# Side-chain recognition between a minibinder and an archaeal DUF3786 protein

Target, a DUF3786 domain-containing protein from a Candidatus Bathyarchaeota archaeon: MRNWDVYATQIRSLRGRLGFNYSIKFLGYVVELSSGKVYDILKRVYVRSPETLYILLAHYSRVEPIERARKLIRFADLSGGHAYEAAFMKRAVFPLTKMFGDKPKILVEAGKILDGVKLTYGDASVEIAALPKIPLTYILWQGDQEIQSSANILFDASVNNYLPTEDLAVLAELTTSRLQHTAKRQ

Starting design, a 64-residue minibinder: MSAEELREDFELRLSVMRLQYEYDRELRRANGASEEEVERAYERFERRVEKVAKRFEAKLKAAR

A model of the two together, with the target as the first chain:
């Protein structure tokens, strides 16, 4: 049911829009616009079930861009986000401490492979344009013998213009998974 | 490095530490933790918050 033909017009409309050039690349994925095949540059294979990627791109394609708010907010501060904060932390955030908690430089290195930019929050932080107008800010506070490691993902206050909070949760879970995969190859 | 930046970083860290504690508390209750175990976990959490606060105050003092 959910195949390329359903999403093709919307995804093709992203060419030259919303921060994409004529190539639709994000998070190490490249969409072949003729066929709908999605190539995974990190794993060097085609994505078997790209439908989630199609849905995110199609929803992102429906709006006009706005100026970045330049204000970082938590998931709970997103529209309706408070009700789902615990699930978001479990799925997208807590895995970061397991992978990166004692090696904060690895988070930054992995983020740079996803074309991320190092920031100065915490012990390590990186901004990743999960979609060109949707930057995600990853922050890690390294633990020690007294204090456990902590992490968070923050959003620009403009992001609900582009995606509803449910989609933003999926996008952040995906970005966390991409960071983890990139770090394992180091 | 500014006092404002240090305070923002401190508040972000505390907020996530509280969420980690709350998640762990719910898991402990689901797994049948005793009242004594729950109380000890809360005491550990409070001590960790105090240590983070002391490190923040030390950074704030050093930044002057």
């Amino acid at each position: 049911m959910r195949n390329w033909d359903v999403y093709a017009t919307q995804i093709r409309s992203l060419r030259g829009r919303l921060g994409f050039n004529y190539s639709i690349k994000f998070l190490g994925y490249v969409v072949e616009l003729s066929s709908g095949k999605v190539y995974d540059i990190l794993k060097r294979v085609y994505v078997r079930s790209p439908e989630t990627l199609y849905i995110l791109l199609a929803h992102y394609s429906r709006v006009e861009p706005i100026e970045r708010a330049r204000k970082l907010i938590r998931f709970a501060d997103l529209s309706g986000g408070h009700a789902y904060e615990a699930a978001f932390m479990k799925r997208a955030v807590f895995p970061l401490t397991k992978m990166f908690g004692d090696k904060p430089k690895i988070l930054v290195e992995a983020g740079k492979i996803l074309d991320g930019v190092k920031l100065t929050y915490g012990d390590a932080s990186v901004e990743i344009a999960a979609l060109p107008k949707i930057p995600l800010t990853y922050i890690l506070w390294q633990g020690d013998q007294e204090i456990q490691s902590s992490a968070n993902i923050l959003f620009d206050a403009s992001v609900n213009n582009y995606l509803p909070t449910e989609d933003l949760a999926v996008l952040a879970e995906l970005t966390t998974s991409r960071l983890q995969h990139t770090a394992k190859r180091q | 490095m500014s006092a404002e930046e240090l305070r923002e970083d401190f508040e972000l860290r505390l907020s996530v530490m509280r969420l980690q504690y709350e998640y762990d508390r719910e898991l402990r209750r689901a797994n049948g933790a005793s009242e004594e175990e729950v109380e000890r976990a809360y005491e550990r959490f409070e001590r960790r918050v105090e240590k983070v606060a002391k490190r923040f105050e030390a950074k704030l003092k050093a930044a002057r």

The site on the target comprised a strand surface bearing W141, S150, N152 and L154, a helical patch from E85 to F94, and loops around G122 and I147. The binder's first helix laid D9, L12, R13 and V16 across the strands and reached the helical patch with L19, Q20 and Y23. Its second helix brought K51, V52 and R55 to the target loop containing D144, E146 and I147.

All structures and outcomes were computed, with effects judged from interface scores rather than experiments.

## 1. M17→V

M17→V, in the binder's first helix, was inferior to the starting design by the score and was dropped. Methionine had only grazed target I147 and S150, and valine grazed S150 alone. Such faint contacts explained little, although valine's shorter reach may have mattered.

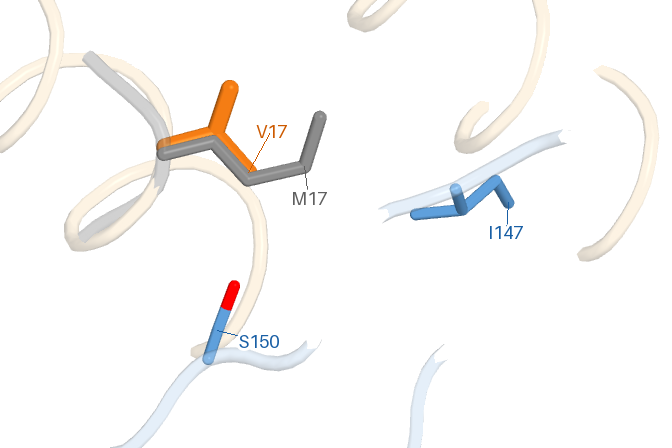
M17→V beside target I147 and S150, with the old side chain gray, the new one orange and target residues blue. Here and below, any dashes link polar atoms that lie close in one sampled model; a bond that most other predictions lack is treated as absent in the text.

## 2. Q20→R

Q20→R, in the first helix, gave a predicted gain and entered the working design. Glutamine had rested against target F94 and hydrogen-bonded to S150 and the backbone of S149. Arginine retained only the F94 contact. Its long, cationic side chain may have suited the aromatic ring well enough to outweigh the lost bonds.

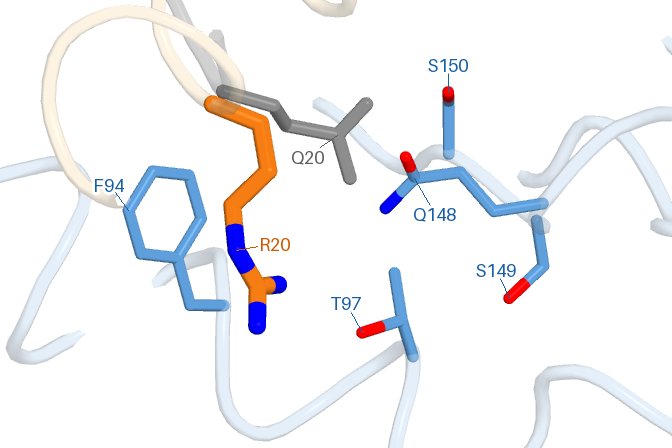
Q20→R with target F94, S149 and S150.

## 3. L12→Y + V52→Y

L12→Y + V52→Y, one edit in each helix, caused a large predicted loss and was discarded. Binder L12 had nestled against target W141 and L154, and binder V52 against target I147. The mutant could not be placed reliably on the target. One or both sites probably lacked room for tyrosine, but neither edit was tested alone.

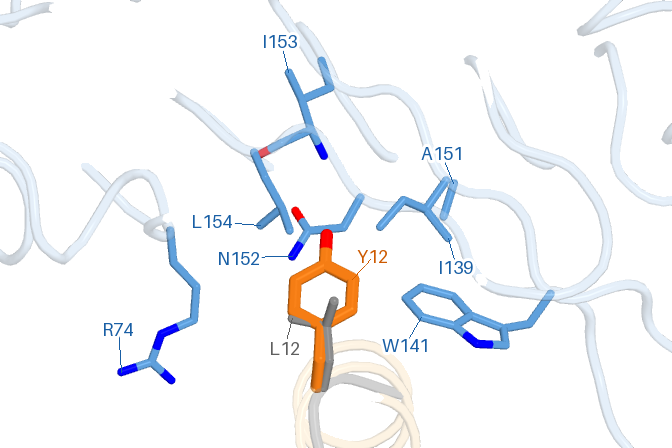
L12→Y, overlaid on the earlier design's pose, among target W141, N152 and L154.

## 4. V16→E

With V16→E in the first helix, the modelled interaction became much weaker, so valine stayed. Valine had touched target N152, whereas glutamate lay against S150 and A151. A new hydrogen bond from binder S15 to target R74 did not compensate. The likely cost was partly burying a carboxylate without a positive partner.

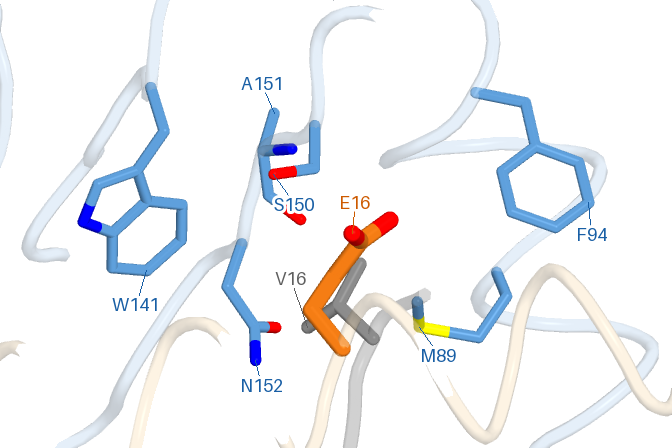
V16→E facing target S150, A151 and N152.

## 5. R48→Q

R48→Q, in the second helix, was superior by the score and was carried forward. Arginine had merely skimmed target E146 and Q148. Glutamine settled against target I147 and hydrogen-bonded to the backbone of target Q148. A shorter amide that fitted the loop was apparently worth more than a positive charge loosely held near an acid.

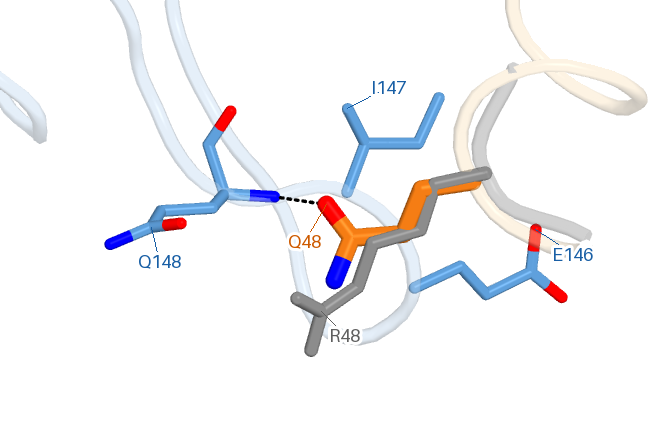
R48→Q alongside target E146, I147 and Q148.

## 6. R13→H + K51→V

R13→H + K51→V was expected to help, and both edits joined the working design. In the first helix, histidine preserved arginine's contact with target W141 but gave up its hydrogen bond to the Q142 backbone. In the second, valine met target E146 and I147, as lysine had.

Binder E8 and L12 also gained contact with target Y121, and binder V16 with target W141, while binder D9 and R55 lost their packing against W141 and I147, respectively. The more compact side chains may have let the helices reseat, though neither edit could be credited separately.

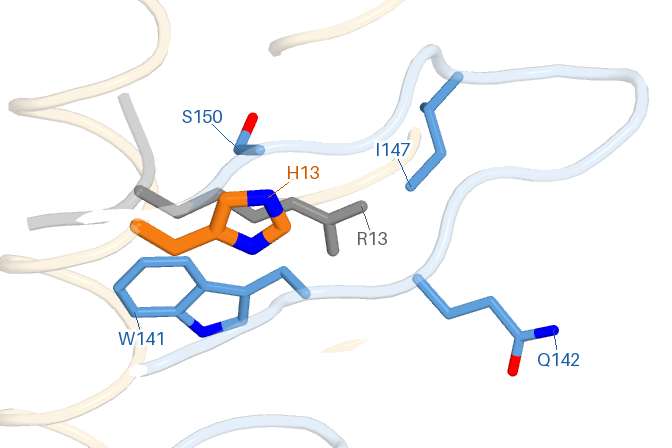
R13→H near target W141 and Q142.

## 7. L12→V + V16→E

The first-helix pair L12→V + V16→E was far inferior to the working design by the score and was set aside. At binder position 12, valine still reached target W141 and L154 but not Y121. At position 16, glutamate left target W141, lay along S150, A151 and N152, and hydrogen-bonded to S150. Since V16→E had already been costly alone, it may have accounted for this loss, leaving the effect of L12→V uncertain.

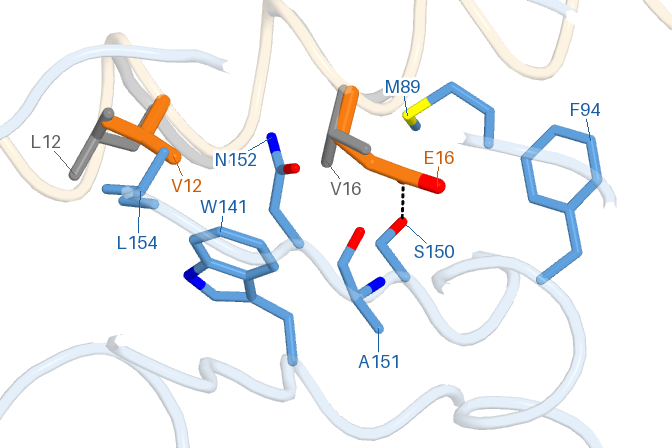
L12→V + V16→E with target W141, S150, N152 and L154.

## 8. H13→N

H13→N, in the first helix, was expected to hurt considerably and was not adopted. Like histidine, asparagine touched target W141, and it even added a hydrogen bond to S150, but binder E8 parted from target Y121. The imidazole ring may have fitted the tryptophan in a way that a small amide could not.

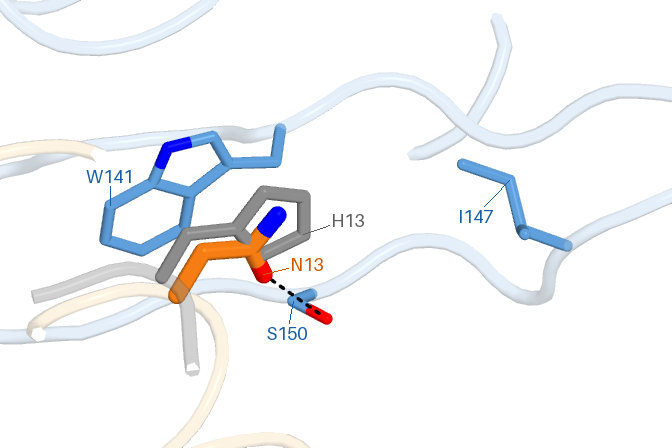
H13→N beside target W141 and S150.

## 9. H13→N + Q48→Y

H13→N + Q48→Y produced a large predicted loss, and neither edit was kept. Asparagine again added a bond to target S150, and binder E8 again left target Y121, although binder D9 regained packing against target W141. In the second helix, tyrosine spread over target E146, I147 and Q148 without glutamine's hydrogen bond to the backbone. Tyrosine did not rescue H13→N, but its own effect remained unresolved.

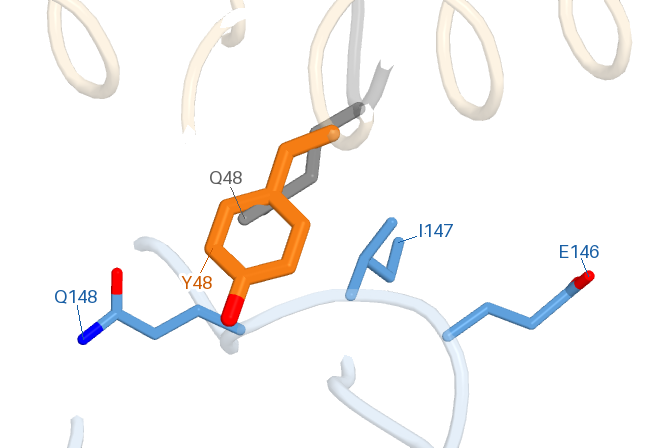
Q48→Y with target E146, I147 and Q148.

## 10. E46→M

E46→M, in the second helix, left the modelled interaction essentially unchanged, and glutamate was retained. Neither side chain made lasting contact with the target, which probably explained why exchanging a charge for a nonpolar group mattered so little.

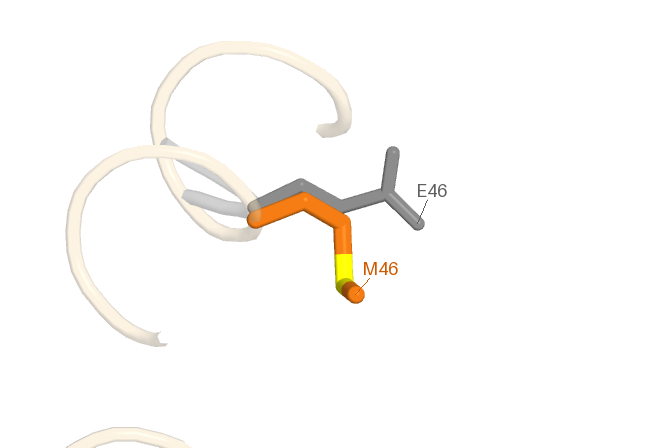
E46→M, with no target residue near enough to be drawn.

## 11. S15→T + V16→A

With S15→T + V16→A in the first helix, the modelled interaction grew stronger, and this mutant became the working design. Serine had scarcely reached target R74, whereas threonine, with its extra methyl group, rested against it. Alanine kept valine's contact with target W141 and relinquished N152. A small, uncharged residue may have suited the strand surface that had disfavored glutamate, but the gain could have come from either edit or both.

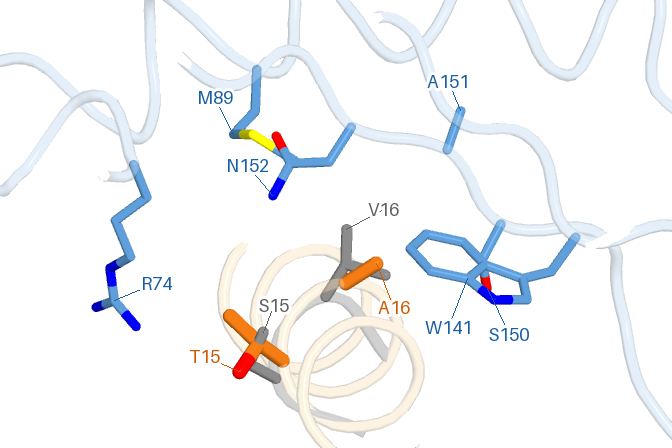
S15→T + V16→A opposite target R74, W141 and N152.

## 12. H13→Y + R20→W

H13→Y + R20→W, both in the first helix, was inferior by the score and went no further. Tyrosine kept target W141 and added S150, while tryptophan kept target F94 and added Q148. Elsewhere, binder Y23 lost target A86, and binder R18 approached the similarly charged target R74. The bulkier rings may have shifted the helix, so that broader local contact brought no net benefit.

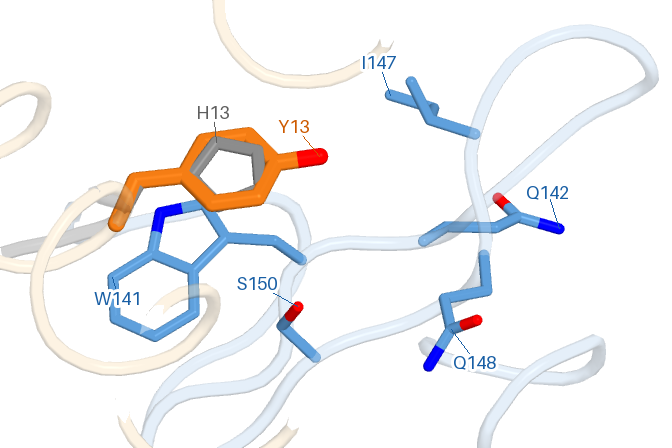
H13→Y near target W141, I147 and S150.

## 13. R20→K + R55→W

R20→K + R55→W made the modelled interaction far weaker and was rejected. In the first helix, lysine touched target W141 in place of F94, suggesting a displaced binder. In the second, tryptophan forfeited arginine's salt bridges to target D144 and E146 and found no stable partner. Binder Y23, Q48 and V51 also lost their respective links to target A86, the Q148 backbone and E146. Removing the charge opposite the acidic loop was a plausible cause, although lysine may have contributed.

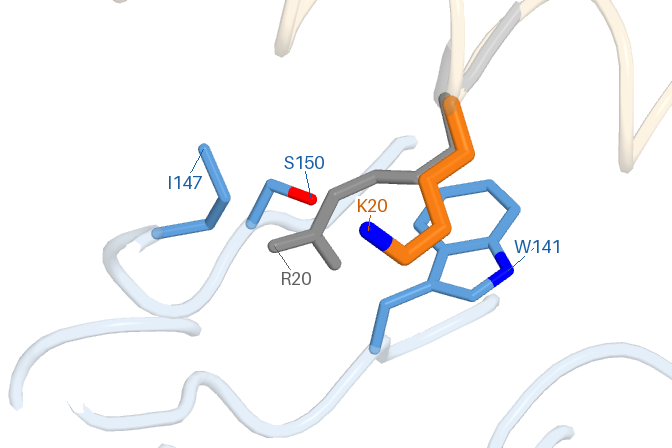
R20→K, with the old binder overlaid on the new pose, near target W141, I147 and S150.

## 14. E8→W + V51→N

E8→W + V51→N was expected to hurt, and the working design stood. In the first helix, tryptophan extended glutamate's contact with target Y121 to L72 and L154, but binder L12 lost Y121. In the second, asparagine held target I147 and released E146. Binder R55 gained target I147, Y23 lost target A86, and R18 neared target R74. The indole may have crowded its neighbor, or the polar amide may have suited the loop less well than valine.

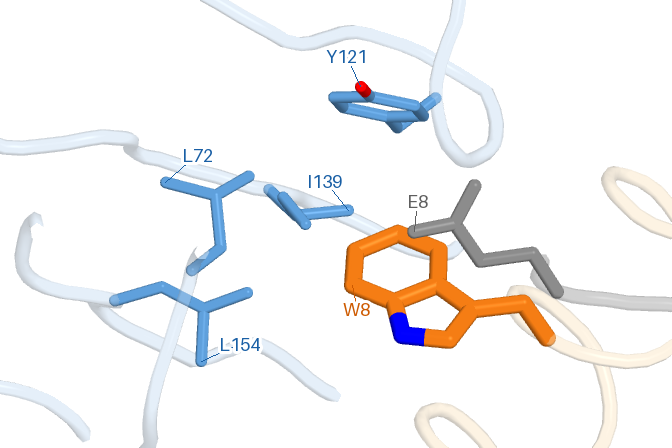
E8→W among target L72, Y121 and L154.

## 15. V51→I

V51→I, in the second helix, was about level with the working design by the score, so valine remained. Both residues lay against target E146 and I147, suggesting that the extra carbon was tolerated but added little. Binder R18 approached target R74 here too, which argued against blaming that pairing alone for earlier losses.

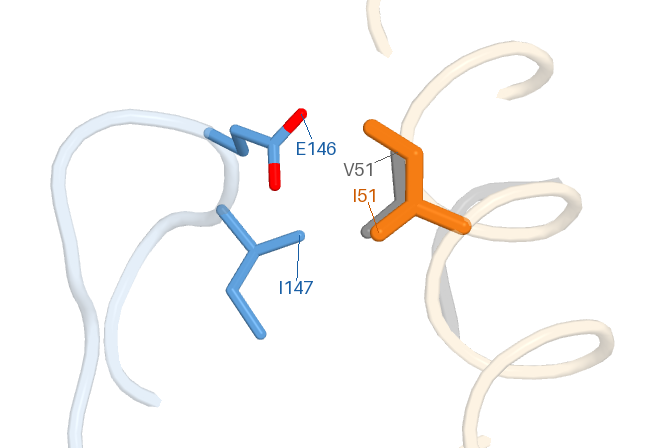
V51→I beside target E146 and I147.

## 16. M17→A

M17→A, in the first helix, brought a large predicted loss and was dropped. Methionine had only brushed target S150, yet without it no dependable binding arrangement emerged. Direct contacts did not explain this. Together with M17→V, the result suggested that the long side chain supported the binder's own structure or its seating on the target.

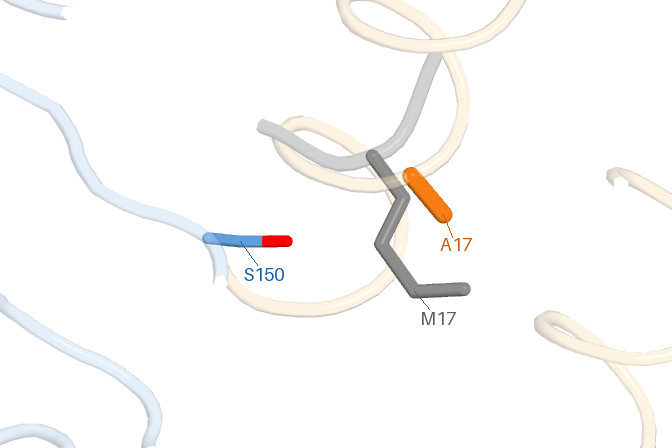
M17→A, superimposed on the earlier design's pose, near target S150.

## 17. Y23→W + R55→N

Y23→W + R55→N was far inferior by the score and was not retained. In the first helix, tyrosine had lain against target A86, K90 and F94, and in the second, arginine had formed salt bridges with target D144 and E146. The mutant's position on the target was too uncertain to assign contacts. An oversized ring, the missing charge or both could have been responsible.

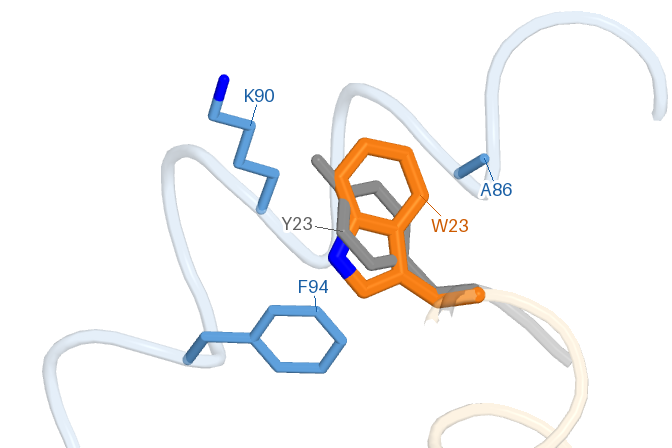
Y23→W, placed on the earlier design's pose, with target A86, K90 and F94.

## The resulting design

The best design overall carried R13→H + S15→T + V16→A + Q20→R + R48→Q + K51→V. It was far superior to the start by the score, and its interface was predicted with confidence.

Final sequence: MSAEELREDFELHLTAMRLRYEYDRELRRANGASEEEVERAYERFERQVEVVAKRFEAKLKAAR

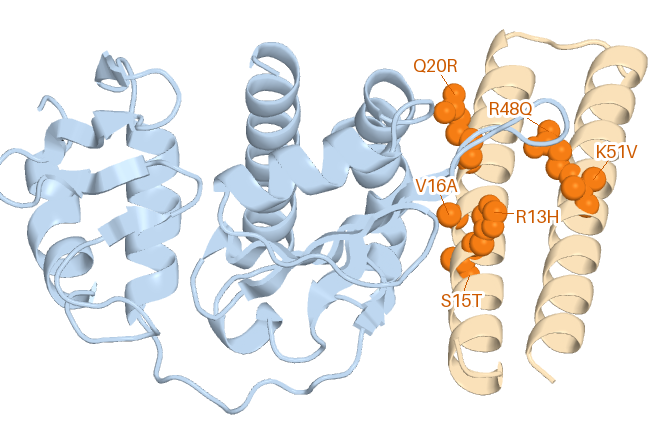
The whole final complex, with the target pale blue, the binder pale orange and side chains that differ from the start as orange spheres.

## What the target asked of a binder

Over the strands, the predictions favored a close fit around target W141. Binder D9 supplied hydrogen bonds to W141 and the G122 backbone, L12 an aliphatic group against Y121, W141 and L154, and H13 a compact ring. A small A16 was favored in combination with T15 beside target R74. At the helical patch, the preferred design placed nonpolar L19 against target E85 and M89, arginine at position 20 against F94, and aromatic Y23 across A86, K90 and F94. Methionine was preferred at binder position 17 despite its scant contact.

At the acidic loop, the predictions favored glutamine at binder position 48 to bond with the backbone, modest aliphatic residues at 51 and 52 against target I147, and a positive R55 opposite target D144 and E146.

The clearest things to avoid in the binder were glutamate at 16, asparagine at 13, and valine or alanine at 17. Mutants that introduced larger aromatic rings at the interface or replaced R55 were also disfavored, although each carried a second edit. Overall, fit appeared to matter more in these predictions than added bulk or extra hydrogen bonds.